# Side-chain replacements in a minibinder against an ECF sigma factor

The target is an RNA polymerase sigma-70 factor (ECF subfamily) from *Anseongella ginsenosidimutans*, or possibly one domain of it: MAVKTTNENPFSDEQLLERLKNGDQTAFAMIYDRYAADLIWYGSKKLSSLEEARDLVHDLFVEFWDKRERIHINSSFKSYLFSAARYRIIDHIRKNARRDYYAAVINLLDLETDDSTHDDILFRDLSKIAESEIDKLPPRTREIFRLSRQRQLSVREIARELNLSDQTVKNQLSAALRKLKPAIQKIAKNFIFL

The starting design is a 92-residue helical minibinder: SRRKRMLEKLLETAERMLKEGKVDPDEILMAIISAIHIGSAFLALAFLPFFGIVAEIEEDGDEDLADEAKRIIKESLEDLIEEVEEEIEKEE

Predicted structure:
């Protein structure tokens, strides 16, 4: 039952929240009607199943009702609901990532066998991208990063070997990580949101 | 062995983050790179989803849900610690 115009429900979110805190089930139903479809649509984009998105949003609203008197909202209520849904989606994916990981490993073993190594498409892609990004670093930054990661030298040891300050070495390591992070995040997001 | 020493260092890092309740994405990224260099697909793929979760939470930045974010991070670290501990036991 969709309310299409902005004025067909005269109550603001703030008014509905106040009524909800007093146990008003009608206010709860109005909040649900206002936001649930958009939340389910958002969740369905992140999950493999519309049914899982519906269950997740239902559970979000059940918990919201249960905690109604204790919730402190500093942002807009819409922003609060979408952030709460986002965290529940993240938690759902986290709880299933181990199962999805094992399934991917089993499939790779069934498709390819190597007595010395197992080819893992994701690990090979991750490794290739990481090395490509390291190779793109400015020469001094790359040198410092490789001393840190491949030779396991501390910041102080690198600083001494290259005659630099500890702070310069720290700054260069941070710069290297800033360059690497977007590429690795992209892979990580693809792995999580299979 | 070198692999066992790396696993123990990764475990110490994860345990410290759990104890302090603070997560540094740079340390997680460094752990992934270290796992790649020792050729450990298992370790790299153990840390990779955690890196993704932490990055998503930091992009959100919602103070109203800070406790929820802390809970997800804590539970993720506990799971990661169990996985690293299992790998250390296999090296013995």
């Amino acid at each position: 039952m969709a309310v299409k115009t902005t004025n067909e429900n005269p109550f603001s979110d703030e008014q509905l929240l106040e009524r909800l805190k007093n146990g008003d089930q009608t206010a709860f139903a109005m909040i649900y009607d206002r936001y649930a479809a958009d939340l389910i649509w958002y969740g369905s984009k992140k999950l493999s199943s519309l049914e899982e998105a519906r269950d997740l949003v239902h559970d979000l609203f059940v918990e919201f009702w249960d905690k109604r008197e204790r919730i402190h909202i500093n942002s807009s209520f819409k922003s609060y609901l979408f952030s709460a849904a986002r965290y529940r989606i993240i938690d759902h994916i986290r709880k299933n990532a181990r199962r999805d990981y094992y399934a991917a490993v089993i499939n790779l073993l069934d498709l390819e066998t190597d007595d010395s190594t197992h080819d893992d498409i994701l690990f090979r892609d991750l490794s290739k991208i990481a090395e490509s990004e390291i190779d793109k670093l400015p020469p001094r930054t790359r040198e410092i990063f490789r001393l840190s990661r491949q030779r396991q030298l501390s910041v102080r040891e690198i600083a001494r070997e290259l005659n630099l300050s500890d702070q310069t070495v720290k700054n260069q390591l941070s710069a290297a990580l800033r360059k690497l992070k977007p590429a690795i995040q992209k892979i990580a997001k693809n792995f999580i949101f299979l | 062995s070198r692999r066992k020493r790396m696993l123990e260092k990764l475990l110490e890092t994860a345990e410290r983050m759990l104890k302090e309740g603070k997560v540094d994405p740079d340390e997680i990224l460094m752990a992934i790179i270290s796992a790649i260099h020792i050729g450990s697909a298992f370790l790299a793929l153990a840390f990779l989803p955690f890196f993704g979760i932490v990055a998503e939470i930091e992009e959100d930045g919602d103070e109203d849900l800070a406790d929820e974010a802390k809970r997800i991070i804590k539970e993720s670290l506990e799971d990661l610690i169990e996985e690293v501990e299992e790998e250390i036991e296999k090296e013995e």

The site is largely helical. Binder helices 2 and 3 lie against a hydrophobic surface that includes target Phe123, Leu126, Leu177 and Phe191, with Arg149 nearby. The end of helix 3, the following loop and helix 4 meet an aromatic and charged stretch running from target Tyr80 to Arg98.

All structures and effects on binding described here are computed, not measured. Each mutant is compared with the working design, the best so far. Replaced residues belong to the binder, and the partners they contact belong to the target.

## Met6→Arg, Ala41→Lys and Leu65→Phe

In the starting design, Met6 grazes Gln152, Ala41 rests on Phe123, and Leu65 lies against Tyr80, Ser83, Ala84 and Tyr87. With all three replaced, the modelled interface is about as good as before, and the working design stays. The binder shifts: Arg6 reaches Leu109, Lys41 forms a salt bridge with Asp120, and Phe65 moves to Arg86 and Ile90. The new contacts may simply offset those given up.

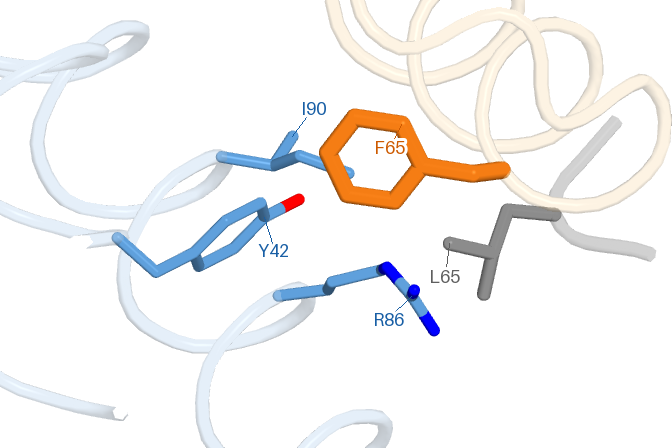
Leu65→Phe near target Tyr42, Arg86 and Ile90, with the old binder laid onto the new pose (old side chain gray, new one orange, target residues blue). Only one of the repeated predictions is pictured each time, with dashes for its possible hydrogen bonds; some don't hold up in repeat predictions, and the text doesn't count them.

## Met30→Lys, Ala44→Ile and Leu48→Asn

Met30 contacts Arg149 and Leu177, Ala44 meets Phe123, and Leu48 sits among Leu126, Ala188 and Phe191. The modelled interface deteriorates sharply, leaving no reliable pose. Two polar groups on largely hydrophobic surfaces are a plausible cause, although crowding by Ile44 could contribute.

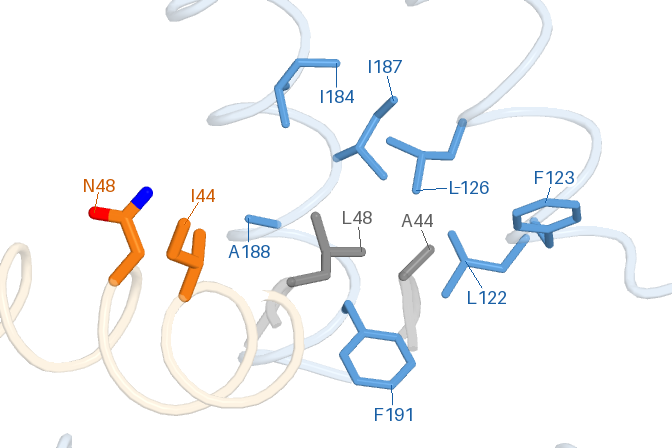
Leu48→Asn and Ala44→Ile, overlaid on the earlier pose, near target Phe123, Leu126 and Phe191.

## Pro49→Gln and Asp79→Phe

Pro49 touches Phe191 and Ile192, while Asp79 pairs with Arg94. Here the modelled interface improves, and this mutant becomes the working design. Gln49 retains Phe191, and Phe79 trades the salt bridge for packing against Arg98 and Tyr102. The ring's added surface may help, as may removing a proline from helix 3.

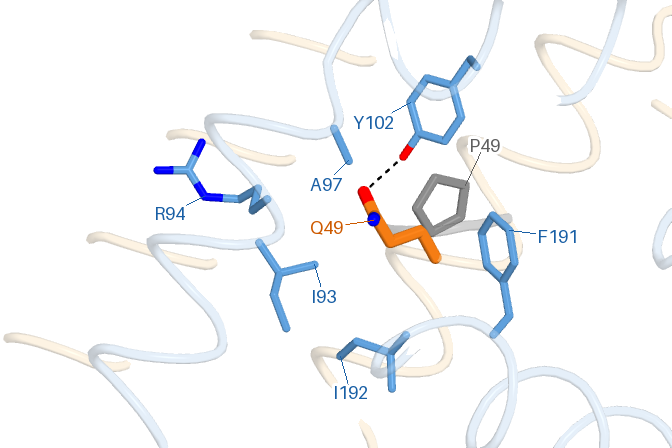
Pro49→Gln with target Phe191, Ile192 and their neighbours.

## Leu48→Phe and Ile57→Trp

Leu48, between Leu126, Ala188 and Phe191, and Ile57, on Tyr87, both become aromatic. A steep deterioration of the modelled interface follows. Phe48 gains Leu122, Ile184 and Ile187 but loses Phe191, and Trp57 adds Ile90. The extra contacts do not explain the result; either ring may be too bulky to fit comfortably.

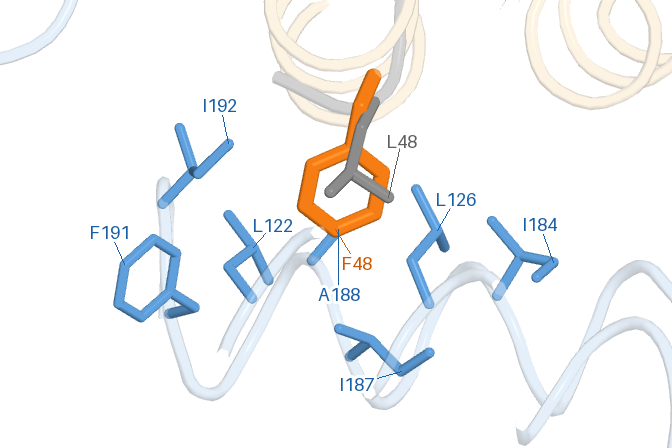
Leu48→Phe among target Leu122, Leu126, Ile184 and Ala188.

## Met30→Phe and Asp62→Trp

Met30 lies against Arg149 and Leu177, with a backbone hydrogen bond to the former, and Asp62 touches Ser83. The modelled interface deteriorates. Phe30 adds Phe145 but lacks the hydrogen bond, and Trp62 finds no lasting partner. Position 30 may prefer a flexible, nonpolar side chain, or the loop may accommodate tryptophan poorly.

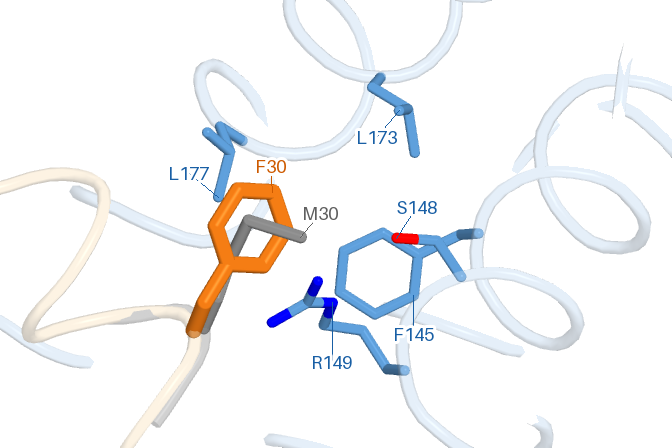
Met30→Phe beside target Phe145, Arg149 and Leu177.

## Leu48→Val and Ile72→Asn

This mutant shortens Leu48, which contacts Leu126, Ala188 and Phe191, and puts an amide in place of Ile72, on Tyr87 and Asp91. The pair causes the modelled interface to deteriorate. Val48 no longer reaches Phe191, Asn72 hydrogen-bonds to Arg94, and the binder shifts, breaking the salt bridge from its Asp26 to Lys181. Leucine seems to fit position 48 closely, though it is never replaced alone.

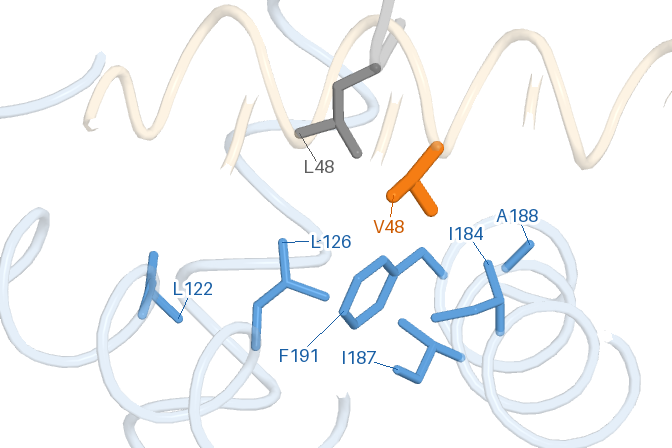
Leu48→Val near target Leu126, Ala188 and Phe191.

## His37→Asp and Leu65→Phe

His37 rests against Arg149 and Gln150, and Leu65 against Tyr80, Ser83, Ala84 and Tyr87. The modelled interface improves, so both replacements are carried forward. Asp37 forms a salt bridge with Arg149, while Phe65 keeps all four partners. Charge pairing and a ring between two tyrosines could both help, although Phe65 brought no net gain in its earlier combination.

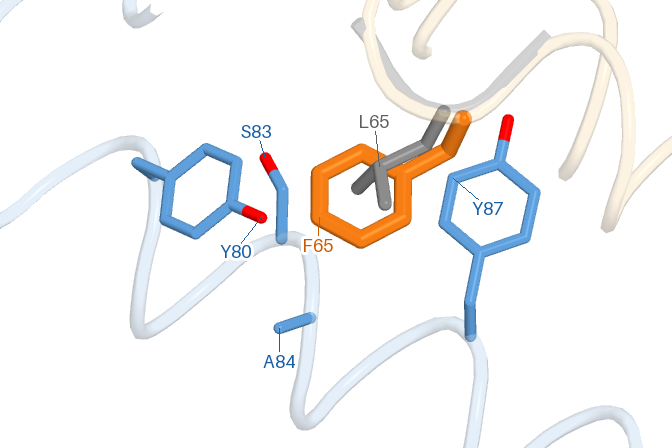
Leu65→Phe against target Tyr80, Ser83, Ala84 and Tyr87.

## Ile36→Phe and Ile72→Trp

Rings replace Ile36, which contacts Leu126 and Ser127, and Ile72, now on Ile90 and Asp91. The modelled interface deteriorates severely, and the binder cannot be placed with confidence. One or both positions probably lack room for so large a side chain.

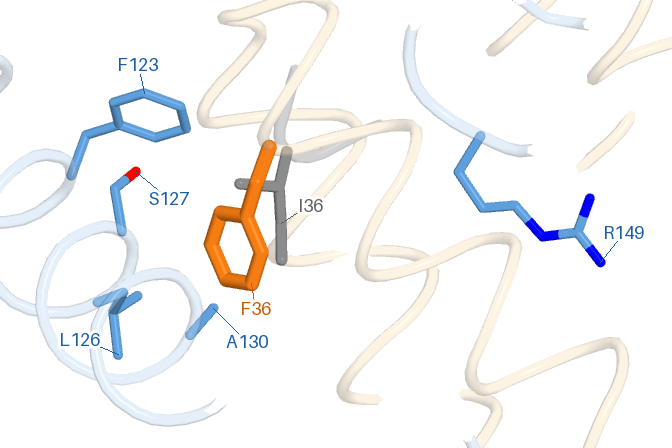
Ile36→Phe near target Phe123, Leu126 and Ser127.

## Leu45→Val and Glu56→Gly

Leu45 touches Tyr102, Val105 and Phe191. Glu56 forms salt bridges with Arg86 and Lys189 and lies against Ile192 and Phe193. Trimming both makes the modelled interface deteriorate. Val45 contacts Tyr101 and Leu122 instead, while Gly56 only brushes Arg86 and Phe193. The lost charge pairs are a likely cost, and glycine may also loosen the helix.

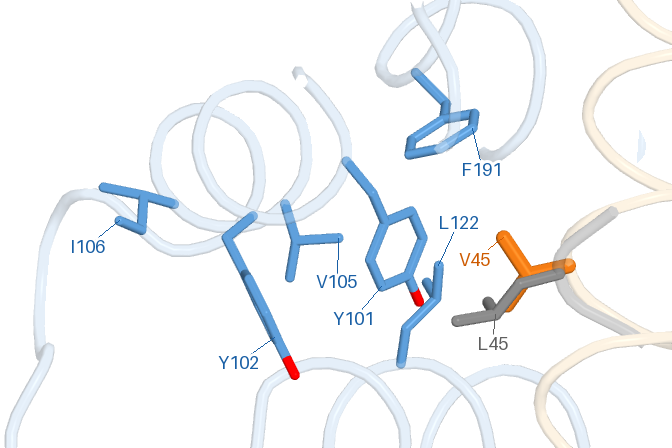
Leu45→Val near target Tyr101, Tyr102, Leu122 and Phe191.

## Glu56→Gln and Phe65→Ala

Glu56, paired with Arg86 and Lys189, becomes neutral, and Phe65 gives up the ring that spans Tyr80 to Tyr87. Again the modelled interface deteriorates. Gln56 keeps only Phe193, and Ala65 only Tyr87. Both mutants at position 56 suggest that its charge matters, but the lost loop packing could also account for this result.

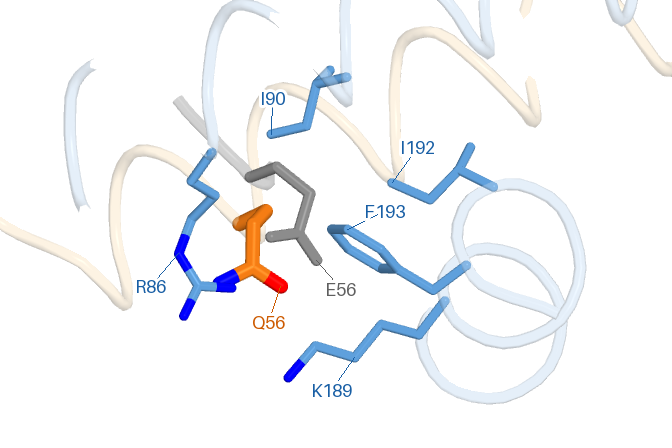
Glu56→Gln near target Arg86, Lys189 and Phe193.

## Ala41→Lys, Phe42→Arg and Ser76→Glu

Ala41 contacts Ile106 and Phe123, Phe42 lies on Arg99, Tyr102 and Ile106, and Ser76 skims Arg94. With three charges introduced, the modelled interface deteriorates. Lys41 pairs with Asp120 and Glu76 with Arg94, but Arg42 has no stable partner, and the binder shifts, taking its Leu45 off Tyr102 and Phe191. The lost packing apparently outweighs the new salt bridges.

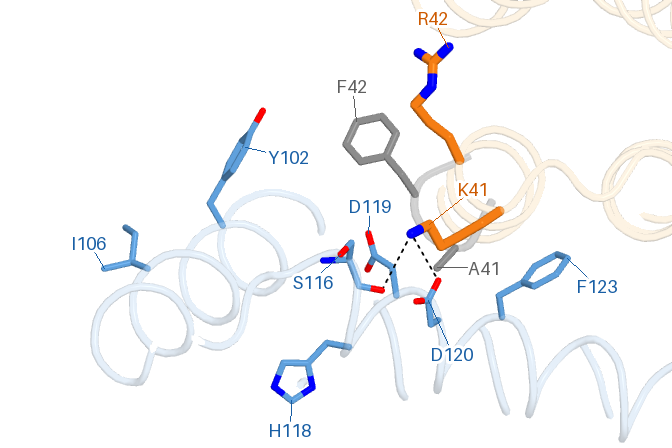
Ala41→Lys and Phe42→Arg near target Tyr102, Ile106, Asp120 and Phe123.

## Ile36→Lys and Arg71→Glu

Ile36 sits on Leu126 and Ser127, while Arg71 pairs with Asp91, close to the like-charged Arg94. The deterioration in the modelled interface is large, and no dependable pose emerges. Lysine, like phenylalanine, may misfit a spot suited to a compact aliphatic group, and Glu71 could repel Asp91.

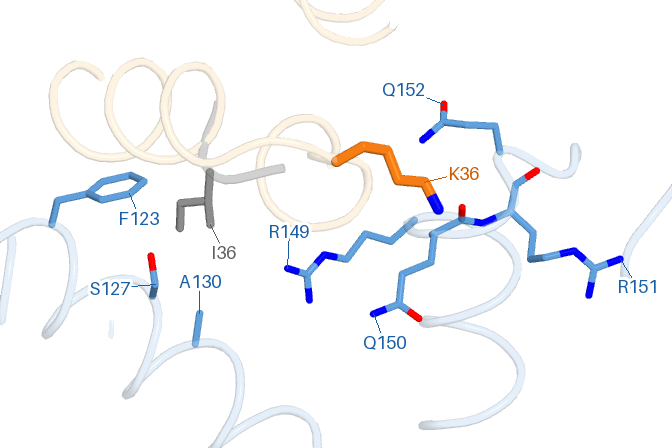
Ile36→Lys, overlaid on the earlier pose, near target Phe123, Ser127 and Arg149.

## Ala46→Ser and Ile72→Met

Ala46 touches Tyr102, and Ile72 touches Ile90 and Asp91. Modest as these replacements are, the modelled interface deteriorates. Met72 adds Tyr87, but Ser46 only grazes Tyr101, and binder Leu45 also leaves Tyr102. Disturbed packing around that tyrosine may be responsible, or position 72 may prefer isoleucine's branched shape.

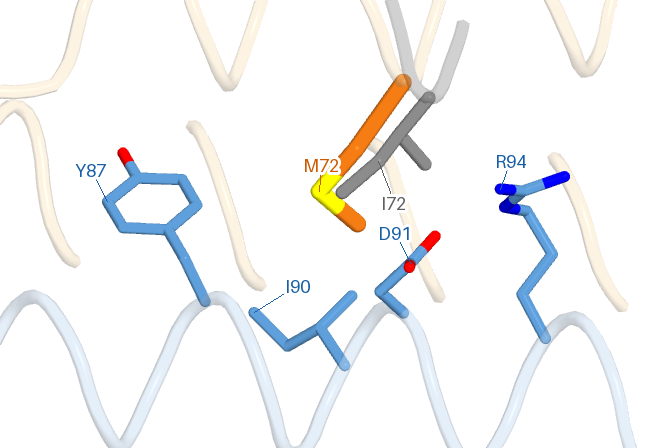
Ile72→Met beside target Tyr87, Ile90, Asp91 and Arg94.

## Met6→Arg, Asp60→Ile and Ser76→Glu

Met6 and Ser76 make only glancing contact with Gln152 and Arg94, respectively, whereas Asp60 pairs with Arg86 and touches Tyr87. The modelled interface improves, and all three replacements enter the working design. Arg6 hydrogen-bonds to the backbone of Arg149 and Gln150, Ile60 covers Ser83, Arg86 and Tyr87, and Glu76 forms salt bridges with Arg94 and Arg98. Arg6 and Glu76 each appeared earlier without a net gain, so any benefit from them probably depends on the accompanying replacements.

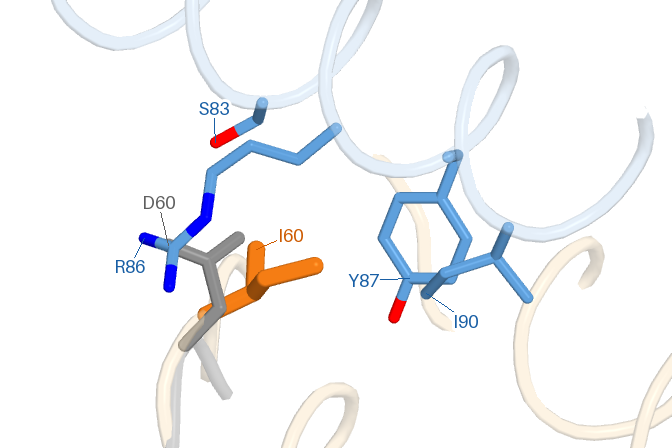
Asp60→Ile against target Ser83, Arg86, Tyr87 and Ile90.

## Asp37→Glu, Leu45→Ile and Gln49→Phe

Asp37 pairs with Arg149, Leu45 contacts Asp119, Leu122 and Phe191, and Gln49 meets Phe191 and Ile192. The modelled interface is essentially unchanged, and the working design is retained. Phe49 adds Ile93, Arg94 and Ala97, Ile45 keeps Leu122 and Phe191, and Glu37 loses the salt bridge. Broader packing may balance the lost charge pair.

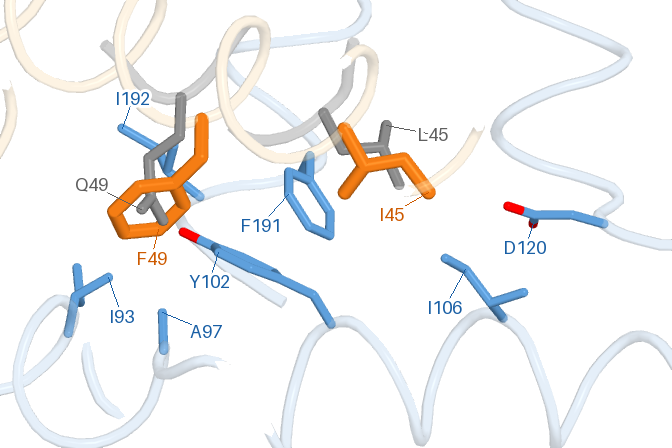
Gln49→Phe and Leu45→Ile near target Ile93, Ala97, Phe191 and Ile192.

## What the target asks of a binder

The best design carries Met6→Arg, His37→Asp, Pro49→Gln, Asp60→Ile, Leu65→Phe, Ser76→Glu and Asp79→Phe. Its modelled interface is confidently predicted and greatly improved over the start.

Its sequence is: SRRKRRLEKLLETAERMLKEGKVDPDEILMAIISAIDIGSAFLALAFLQFFGIVAEIEEIGDEDFADEAKRIIKEELEFLIEEVEEEIEKEE

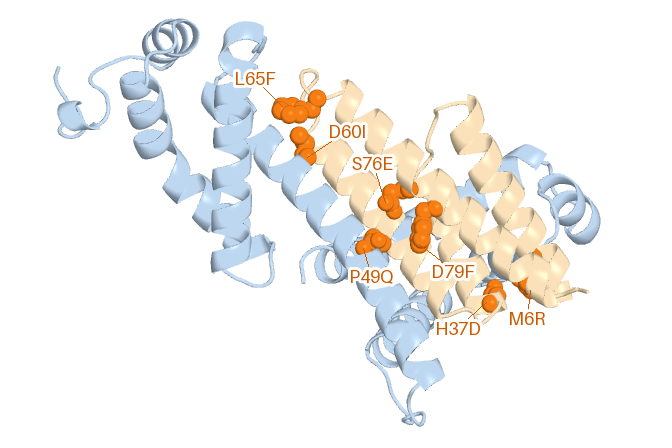
The final complex, with the target pale blue, the binder pale orange and side chains that differ from the start as orange spheres.

Because replacements always come in groups, preferences at single positions remain inferences. The predictions favor a closely fitted aliphatic core: binder Met30 on target Phe145 and Leu177, Ile36 and Leu48 on Leu126, and leucine or isoleucine at 45 against Phe191. Around target Tyr87, they favor hydrophobic side chains, with isoleucine at 60 and 72 and phenylalanine at 65.

The target's arginines appear best met by acids, with binder Asp37 at Arg149, Glu56 at Arg86, and Glu76 at Arg94 and Arg98. Binder Phe79 adds packing on Arg98, and Arg6 donates hydrogen bonds to the target backbone.

The predictions argue against polar groups or aromatic rings at binder positions 30, 36, 48 and 72, against shortening Leu48 or neutralizing Glu56, and against gaining a salt bridge at the expense of the core's packing.